# Designing a minibinder against the phosphatase SixA

The target is SixA, an archaeal phosphohistidine phosphatase; the sequence shown may be one domain of it. The site combines a strand near its C-terminus with neighbouring helices, where hydrophobic side chains lie among lysine and arginine residues.

Target sequence: MRHGEAVKNIQSGPSASDADRPLTMPGKQEIEEISYFLKNLNIKFSLIISSPLKRAHQTAFIVSKIFKIANNLEDWDELKPEAAKQALIEKLSKLKEDSTILLVGHEPFLSSFISEIAFGNPGGNLVLKKGGFAKLRILSNFPKMTAELRWLLTPRLMRRT

Starting binder, 63 residues: MKTEREKAEEALERLEALLREHGLDPGDLYIGPPPRGSSPSEYKDQATEINELLRALRKRLSR

Structure prediction before any mutation:
Amino acid sequence: MRHGEAVKNIQSGPSASDADRPLTMPGKQEIEEISYFLKNLNIKFSLIISSPLKRAHQTAFIVSKIFKIANNLEDWDELKPEAAKQALIEKLSKLKEDSTILLVGHEPFLSSFISEIAFGNPGGNLVLKKGGFAKLRILSNFPKMTAELRWLLTPRLMRRT
Amino acid sequence: MKTEREKAEEALERLEALLREHGLDPGDLYIGPPPRGSSPSEYKDQATEINELLRALRKRLSR
């Protein structure tokens, strides 16, 4: 899942950084609507993993509250915009098999990650909009992680019109 | 007698029809193809996934 709409740096004071940009009020509302839609899909997340950047963590926190799993929310540096995909793959490979995990992060990192494990090529035309959701099924972790892209859903589909 | 492939294809057709009925853009949704070497059970799993989407959309689009 890509984080929701965030405040642009033009509002921030001189000490504000990109990592500290919060969600906008419309961004929070959109993530709430999307979270209720995802809840109707009969998905049972065992863990929510977020980039530590504020906009991603706030997105993950909203989802965790609606799914009533706020105690199973972790921040991973491996989901930062500048992170290495192989570091994320290695850390995910250590999780329990049959786990259903939500990842909350950034573009172009997430679409590059999806393209690599699902299509074998990080340079795909896959686009993940803010608040957008992709479902992957992991096929194998050995010799490398491979997956199938099952769904790609836009915020427009998932939120109230 | 319908195959599991045909049932999955019909489920997809119902999903697309629901999107059109409500003026939703088909470009807002990607459904992955059936797995390679698709057995009847793999098509049944795909139909289950599509029907979960149908249920969630119907619930959101109806009162």

All structures and binding changes here are a model's predictions, not measurements. Each candidate is compared with its parent, the best design so far. Residues belong to the binder unless marked as the target's.

## Candidate 1

What do the loop mutations G23D, I31D and P35R do?

Result: Predicted affinity is far lower, and the parent stays. Originally P35 rests against target E148, while G23 and I31 only graze the target. The candidate cannot be placed reliably, so contacts do not show which new charge is harmful.

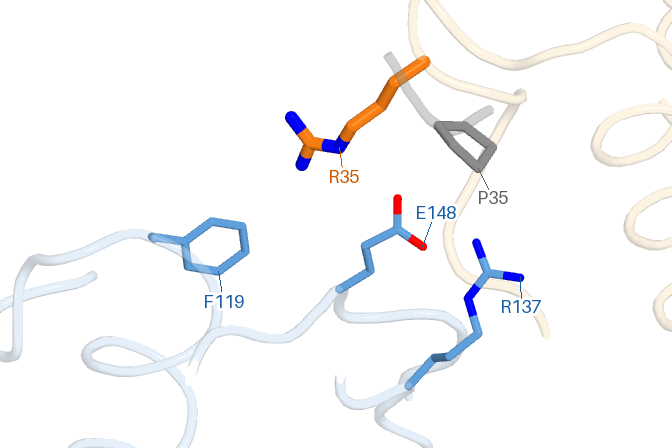
P35R overlaid on the parent's pose, with the old side chain gray, the new one orange, and target F119, R137 and E148 blue. In every panel, a dashed line is a polar contact in that particular model; a bond that most other predictions lack is treated as absent in the text.

## Candidate 2

How does D28E in the loop fare with E49D and R60N in helix 2?

Result: This is a better predicted binder and becomes the parent. The longer E28 keeps the hydrogen bonds to target T154 and salt bridge to target R156, and also reaches target L157. D49 still pairs with target K135 and R150. N60 gives up arginine's contacts for a hydrogen bond to the backbone of target M158. Elsewhere, D45 gains a salt bridge to target R137 and replaces P33 in bonding to target R150. No single mutation can be credited.

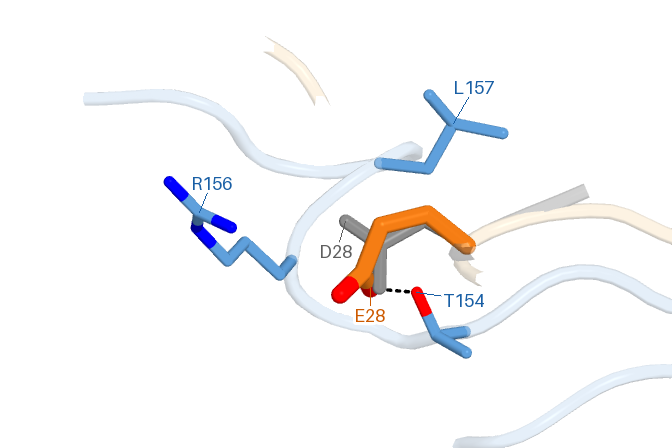
D28E beside target T154, R156 and L157.

## Candidate 3

What follows from L29P in the loop and L53I in helix 2?

Result: By the model, binding is far less likely, so the parent stays. Its L29 touches target L153 and L157, and its L53 touches target L41, W151 and L153. No dependable pose emerges for the candidate; proline may distort the loop where it follows the target strand.

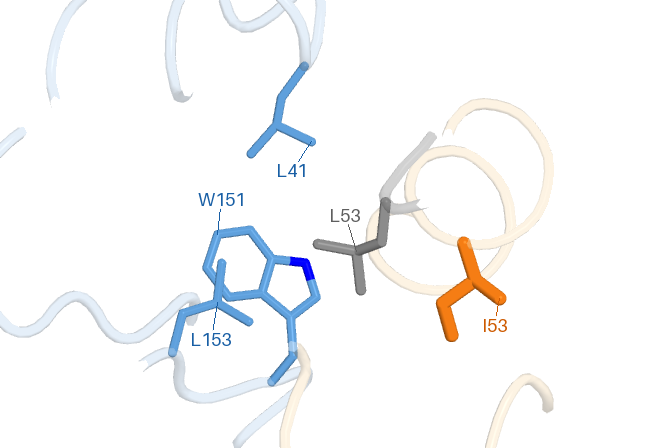
L53I overlaid on the parent's pose, near target L41, W151 and L153.

## Candidate 4

How does helix 2 respond to Q46F and D49P?

Result: The candidate is a far poorer predicted binder and is dropped. Its placement is uncertain, but proline removes the charge that pairs with target K135 and R150 and probably disturbs the helix. Q46 only brushes target R150, and the effect of replacing it is not isolated.

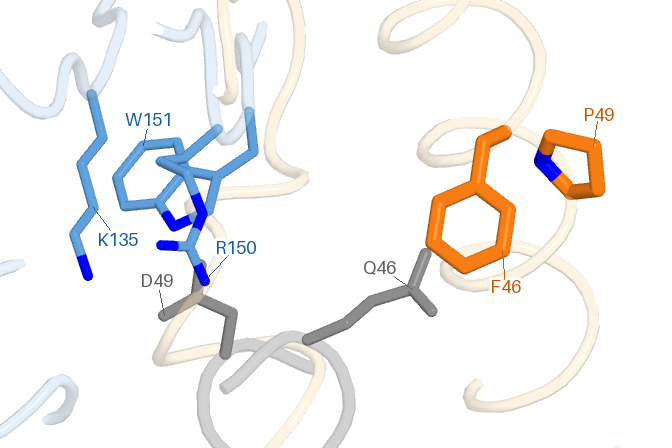
D49P and Q46F overlaid on the parent's pose, near target K135, R150 and W151.

## Candidate 5

What does the loop mutation E28A do alone?

Result: Predicted affinity falls sharply, so E28 stays. Alanine preserves the backbone hydrogen bonds to target T154 but loses the side-chain hydrogen bond, the salt bridge to target R156, and the packing against target T154, R156 and L157. Backbone pairing alone appears insufficient here.

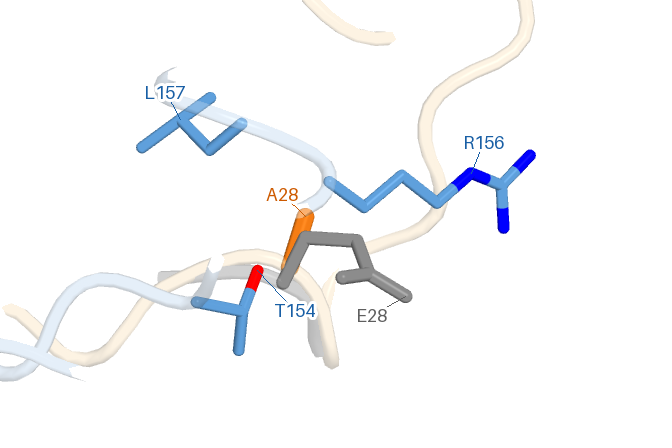
E28A beside target T154, R156 and L157.

## Candidate 6

What about E28I and Y30F in the loop, with R55S in helix 2?

Result: The model finds binding much less likely, and none is kept. I28 still lies against target T154 and L157 but lacks glutamate's polar side-chain contacts. F30 loses packing with target L152, and S55 makes no lasting contact. As with E28A, losing the carboxylate is a plausible cause, though the other mutations may contribute.

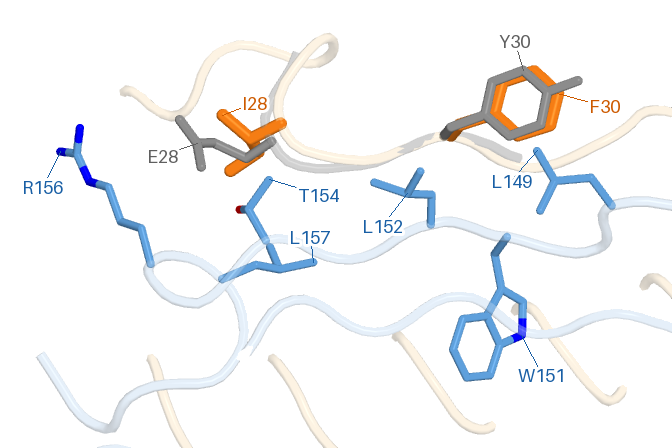
E28I and Y30F with target L149, L152, T154, R156 and L157.

## Candidate 7

How do Y30L in the loop and L53Y in helix 2 fare?

Result: Predicted affinity is much lower, leaving the parent in place. Its Y30 lies against target L149 and L152, and its L53 among target L41, W151 and L153. Tyrosine may be too bulky or polar for that second patch, but there is no trustworthy pose to confirm this.

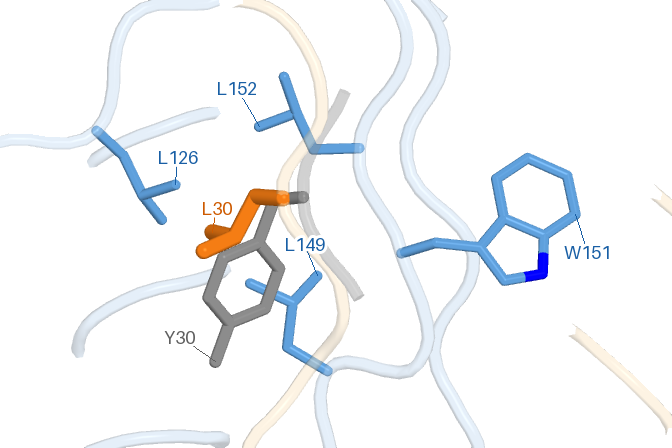
Y30L near target L126, L149, W151 and L152.

## Candidate 8

What happens with L53F and L61M in helix 2?

Result: The pair gives a poorer predicted binder and is dropped. F53 meets the same target residues as leucine, while M61 loses packing with target R160. D49 gains a hydrogen bond to target W151, but D45 loses its bonds to target R137 and R150, perhaps because the larger ring shifts the helix.

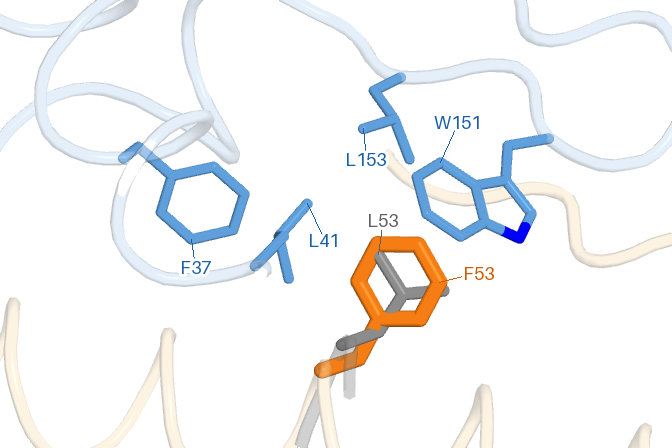
L53F among target F37, L41, W151 and L153.

## Candidate 9

What comes of pairing Y30F in the loop with A56F in helix 2?

Result: Binding is far less likely by the model, so the parent stays. Its small A56 fits against target F37, N40 and L41. Phenylalanine might crowd these residues, although the candidate has no reliable pose and Y30F may share responsibility.

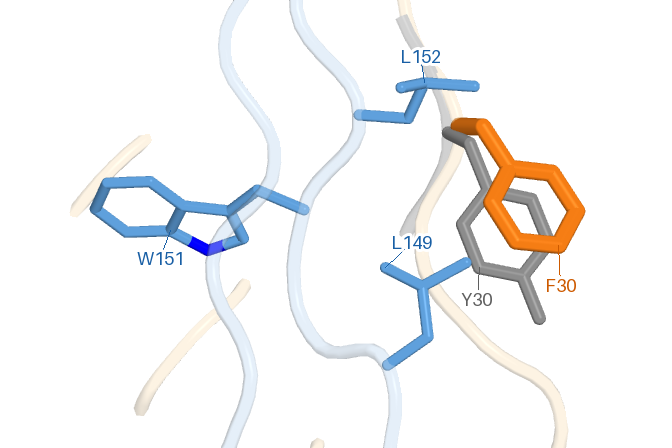
Y30F near target L149, W151 and L152.

## Candidate 10

What does L53I in helix 2 do alone?

Result: Predicted affinity is higher, making this the parent. I53 keeps target L41 and W151 but loses target L153, and P35 leaves target E148. These contacts do not explain the gain; isoleucine's shape may simply fit better. Candidate 3's decline now points to L29P, alone or in combination.

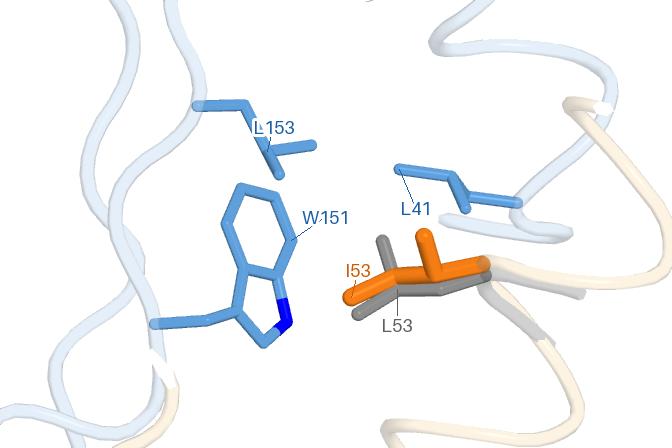
L53I beside target L41, W151 and L153.

## Candidate 11

How do I31V in the loop and A56G in helix 2 affect the design?

Result: It becomes a much poorer predicted binder, and neither is kept. The model finds no convincing placement. I31 has little target contact to lose, whereas glycine removes the methyl group facing target F37, N40 and L41 and may loosen the helix.

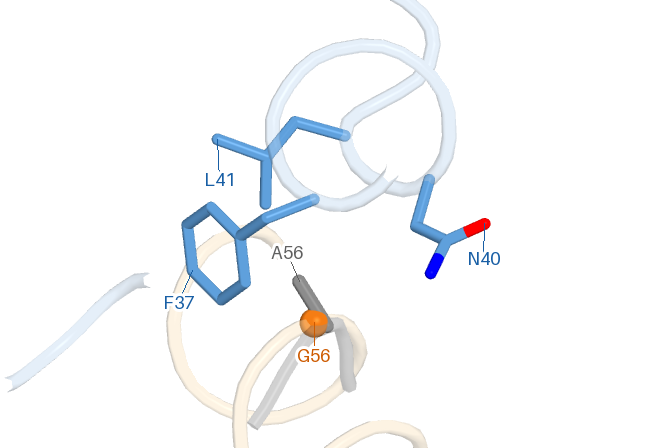
A56G near target F37, N40 and L41.

## Candidate 12

What is the effect of R55E and K59R in helix 2?

Result: Predicted affinity is essentially unchanged, and the parent stays. R55 only skims target N42, E55 has no steady partner, and R59 meets target N40 as lysine does. Little changes at the interface.

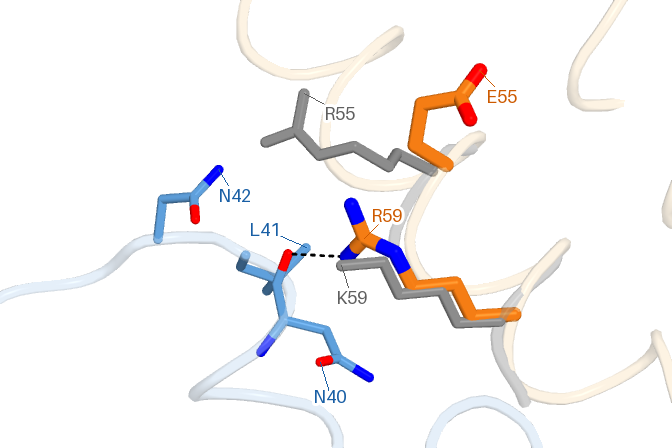
K59R and R55E near target N40, L41 and N42.

## Candidate 13

What do G32P in the loop and R55F in helix 2 bring?

Result: By the model, this candidate is more likely to bind, and it becomes the parent. Proline, which has no backbone NH, trades glycine's hydrogen bond with target R150 for packing against target L149. F55 settles against target N40. Either new contact could account for the gain.

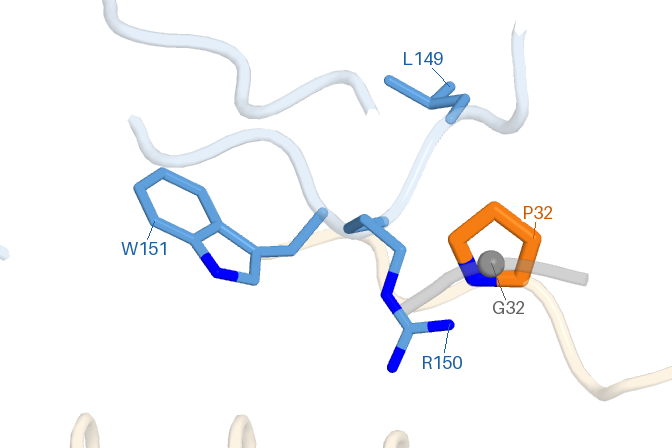
G32P beside target L149, R150 and W151.

## Candidate 14

How does the loop take G27N and L29I?

Result: The candidate is about as likely to bind, by the model, and is not carried forward. N27, like glycine, hardly reaches target T154. I29 keeps target L157 and adds target L153, but I53 loses that same residue, so the changes may cancel.

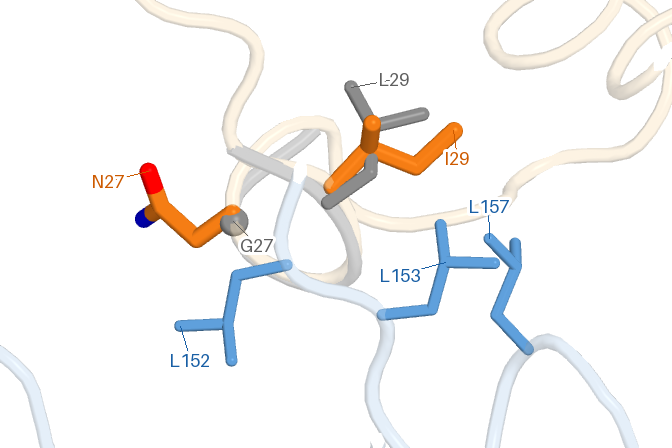
L29I and G27N near target L152, L153 and L157.

## Candidate 15

What happens when the loop carries L29M and Y30L?

Result: Predicted affinity rises, and this becomes the parent. Both positions actually pack less: M29 only grazes target L157, and L30 loses target L149 while keeping its backbone bond to target L152. However, L19 in helix 1 now meets target L157, and L24 in the loop meets target R156, suggesting an indirect benefit from repositioning.

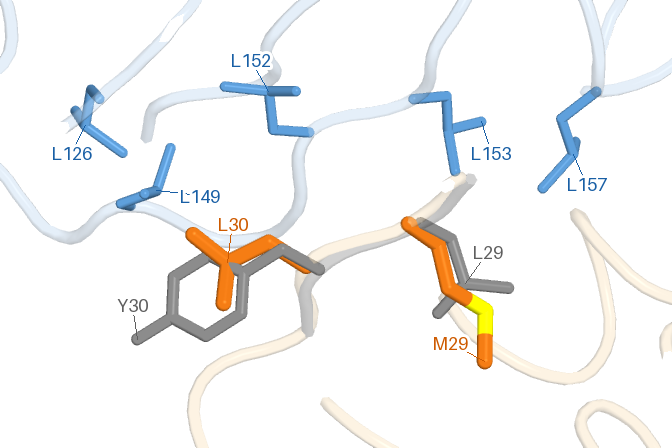
Y30L and L29M with target L126, L149, L152, L153 and L157.

## Candidate 16

How do F55N and N60D in helix 2 compare with the parent?

Result: They make a poorer predicted binder and are dropped. N55 loses the ring's contact with target N40. D60 exchanges the hydrogen bond to target M158 for a salt bridge to target R160, against which R63 no longer packs. The new charge pair apparently does not offset the losses.

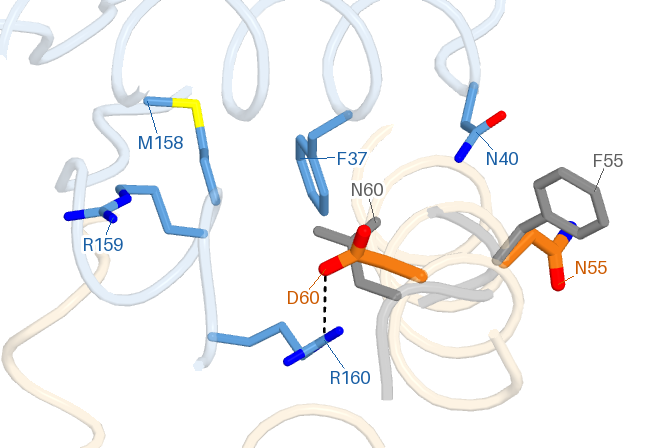
N60D and F55N with target F37, N40, M158, R159 and R160.

## Candidate 17

What follows from L30T in the loop and E52F in helix 2?

Result: Predicted affinity drops steeply, and the parent stays. Its L30 pairs with the backbone of target L152, and its E52 rests on target L41. Threonine may unsettle the loop or phenylalanine may crowd the helix, but the pose is too uncertain to tell.

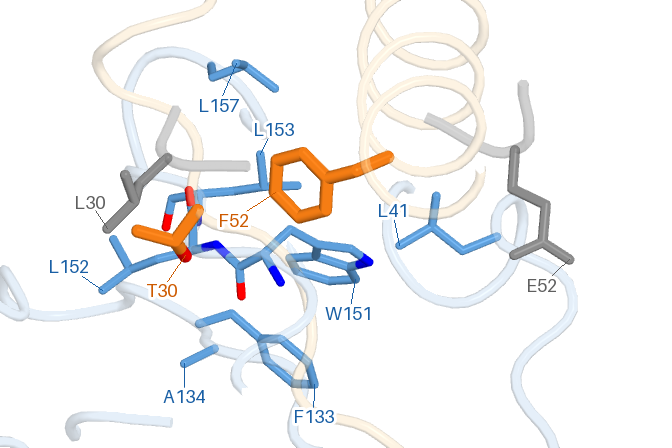
L30T and E52F overlaid on the parent's pose, near target L41, W151, L152 and L153.

## What the predictions favor

The best design is candidate 15, a far better predicted binder than the start, with a confidently modelled interface. It carries D28E, L29M, Y30L, G32P, E49D, L53I, R55F and R60N.

Final binder: MKTEREKAEEALERLEALLREHGLDPGEMLIPPPPRGSSPSEYKDQATDINEILFALRKNLSR

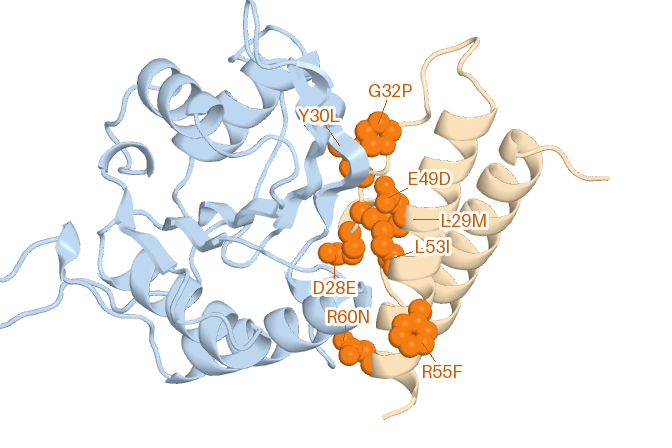
The final complex, with the target pale blue, the binder pale orange, and side chains that differ from the start as orange spheres.

Along the binder's loop, the predictions favor backbone pairing from positions 28 and 30 to target T154 and L152, with glutamate at 28 adding polar contacts and packing. Leucine at 30 and proline at 32 suit this arrangement, though each arrives with another mutation. In helix 2, acidic D45 and D49 complement target K135, R137 and R150.

The hydrophobic patch around target F37, L41 and W151 appears to prefer modest side chains: isoleucine at 53 and alanine at 56. At the edge, phenylalanine at 55 and asparagine at 60 are favored together.

The clearest thing to avoid is stripping away the side chain of E28. Evidence from combined mutations also argues against proline at 29 or 49, aromatic rings at 53 or 56, and glycine at 56.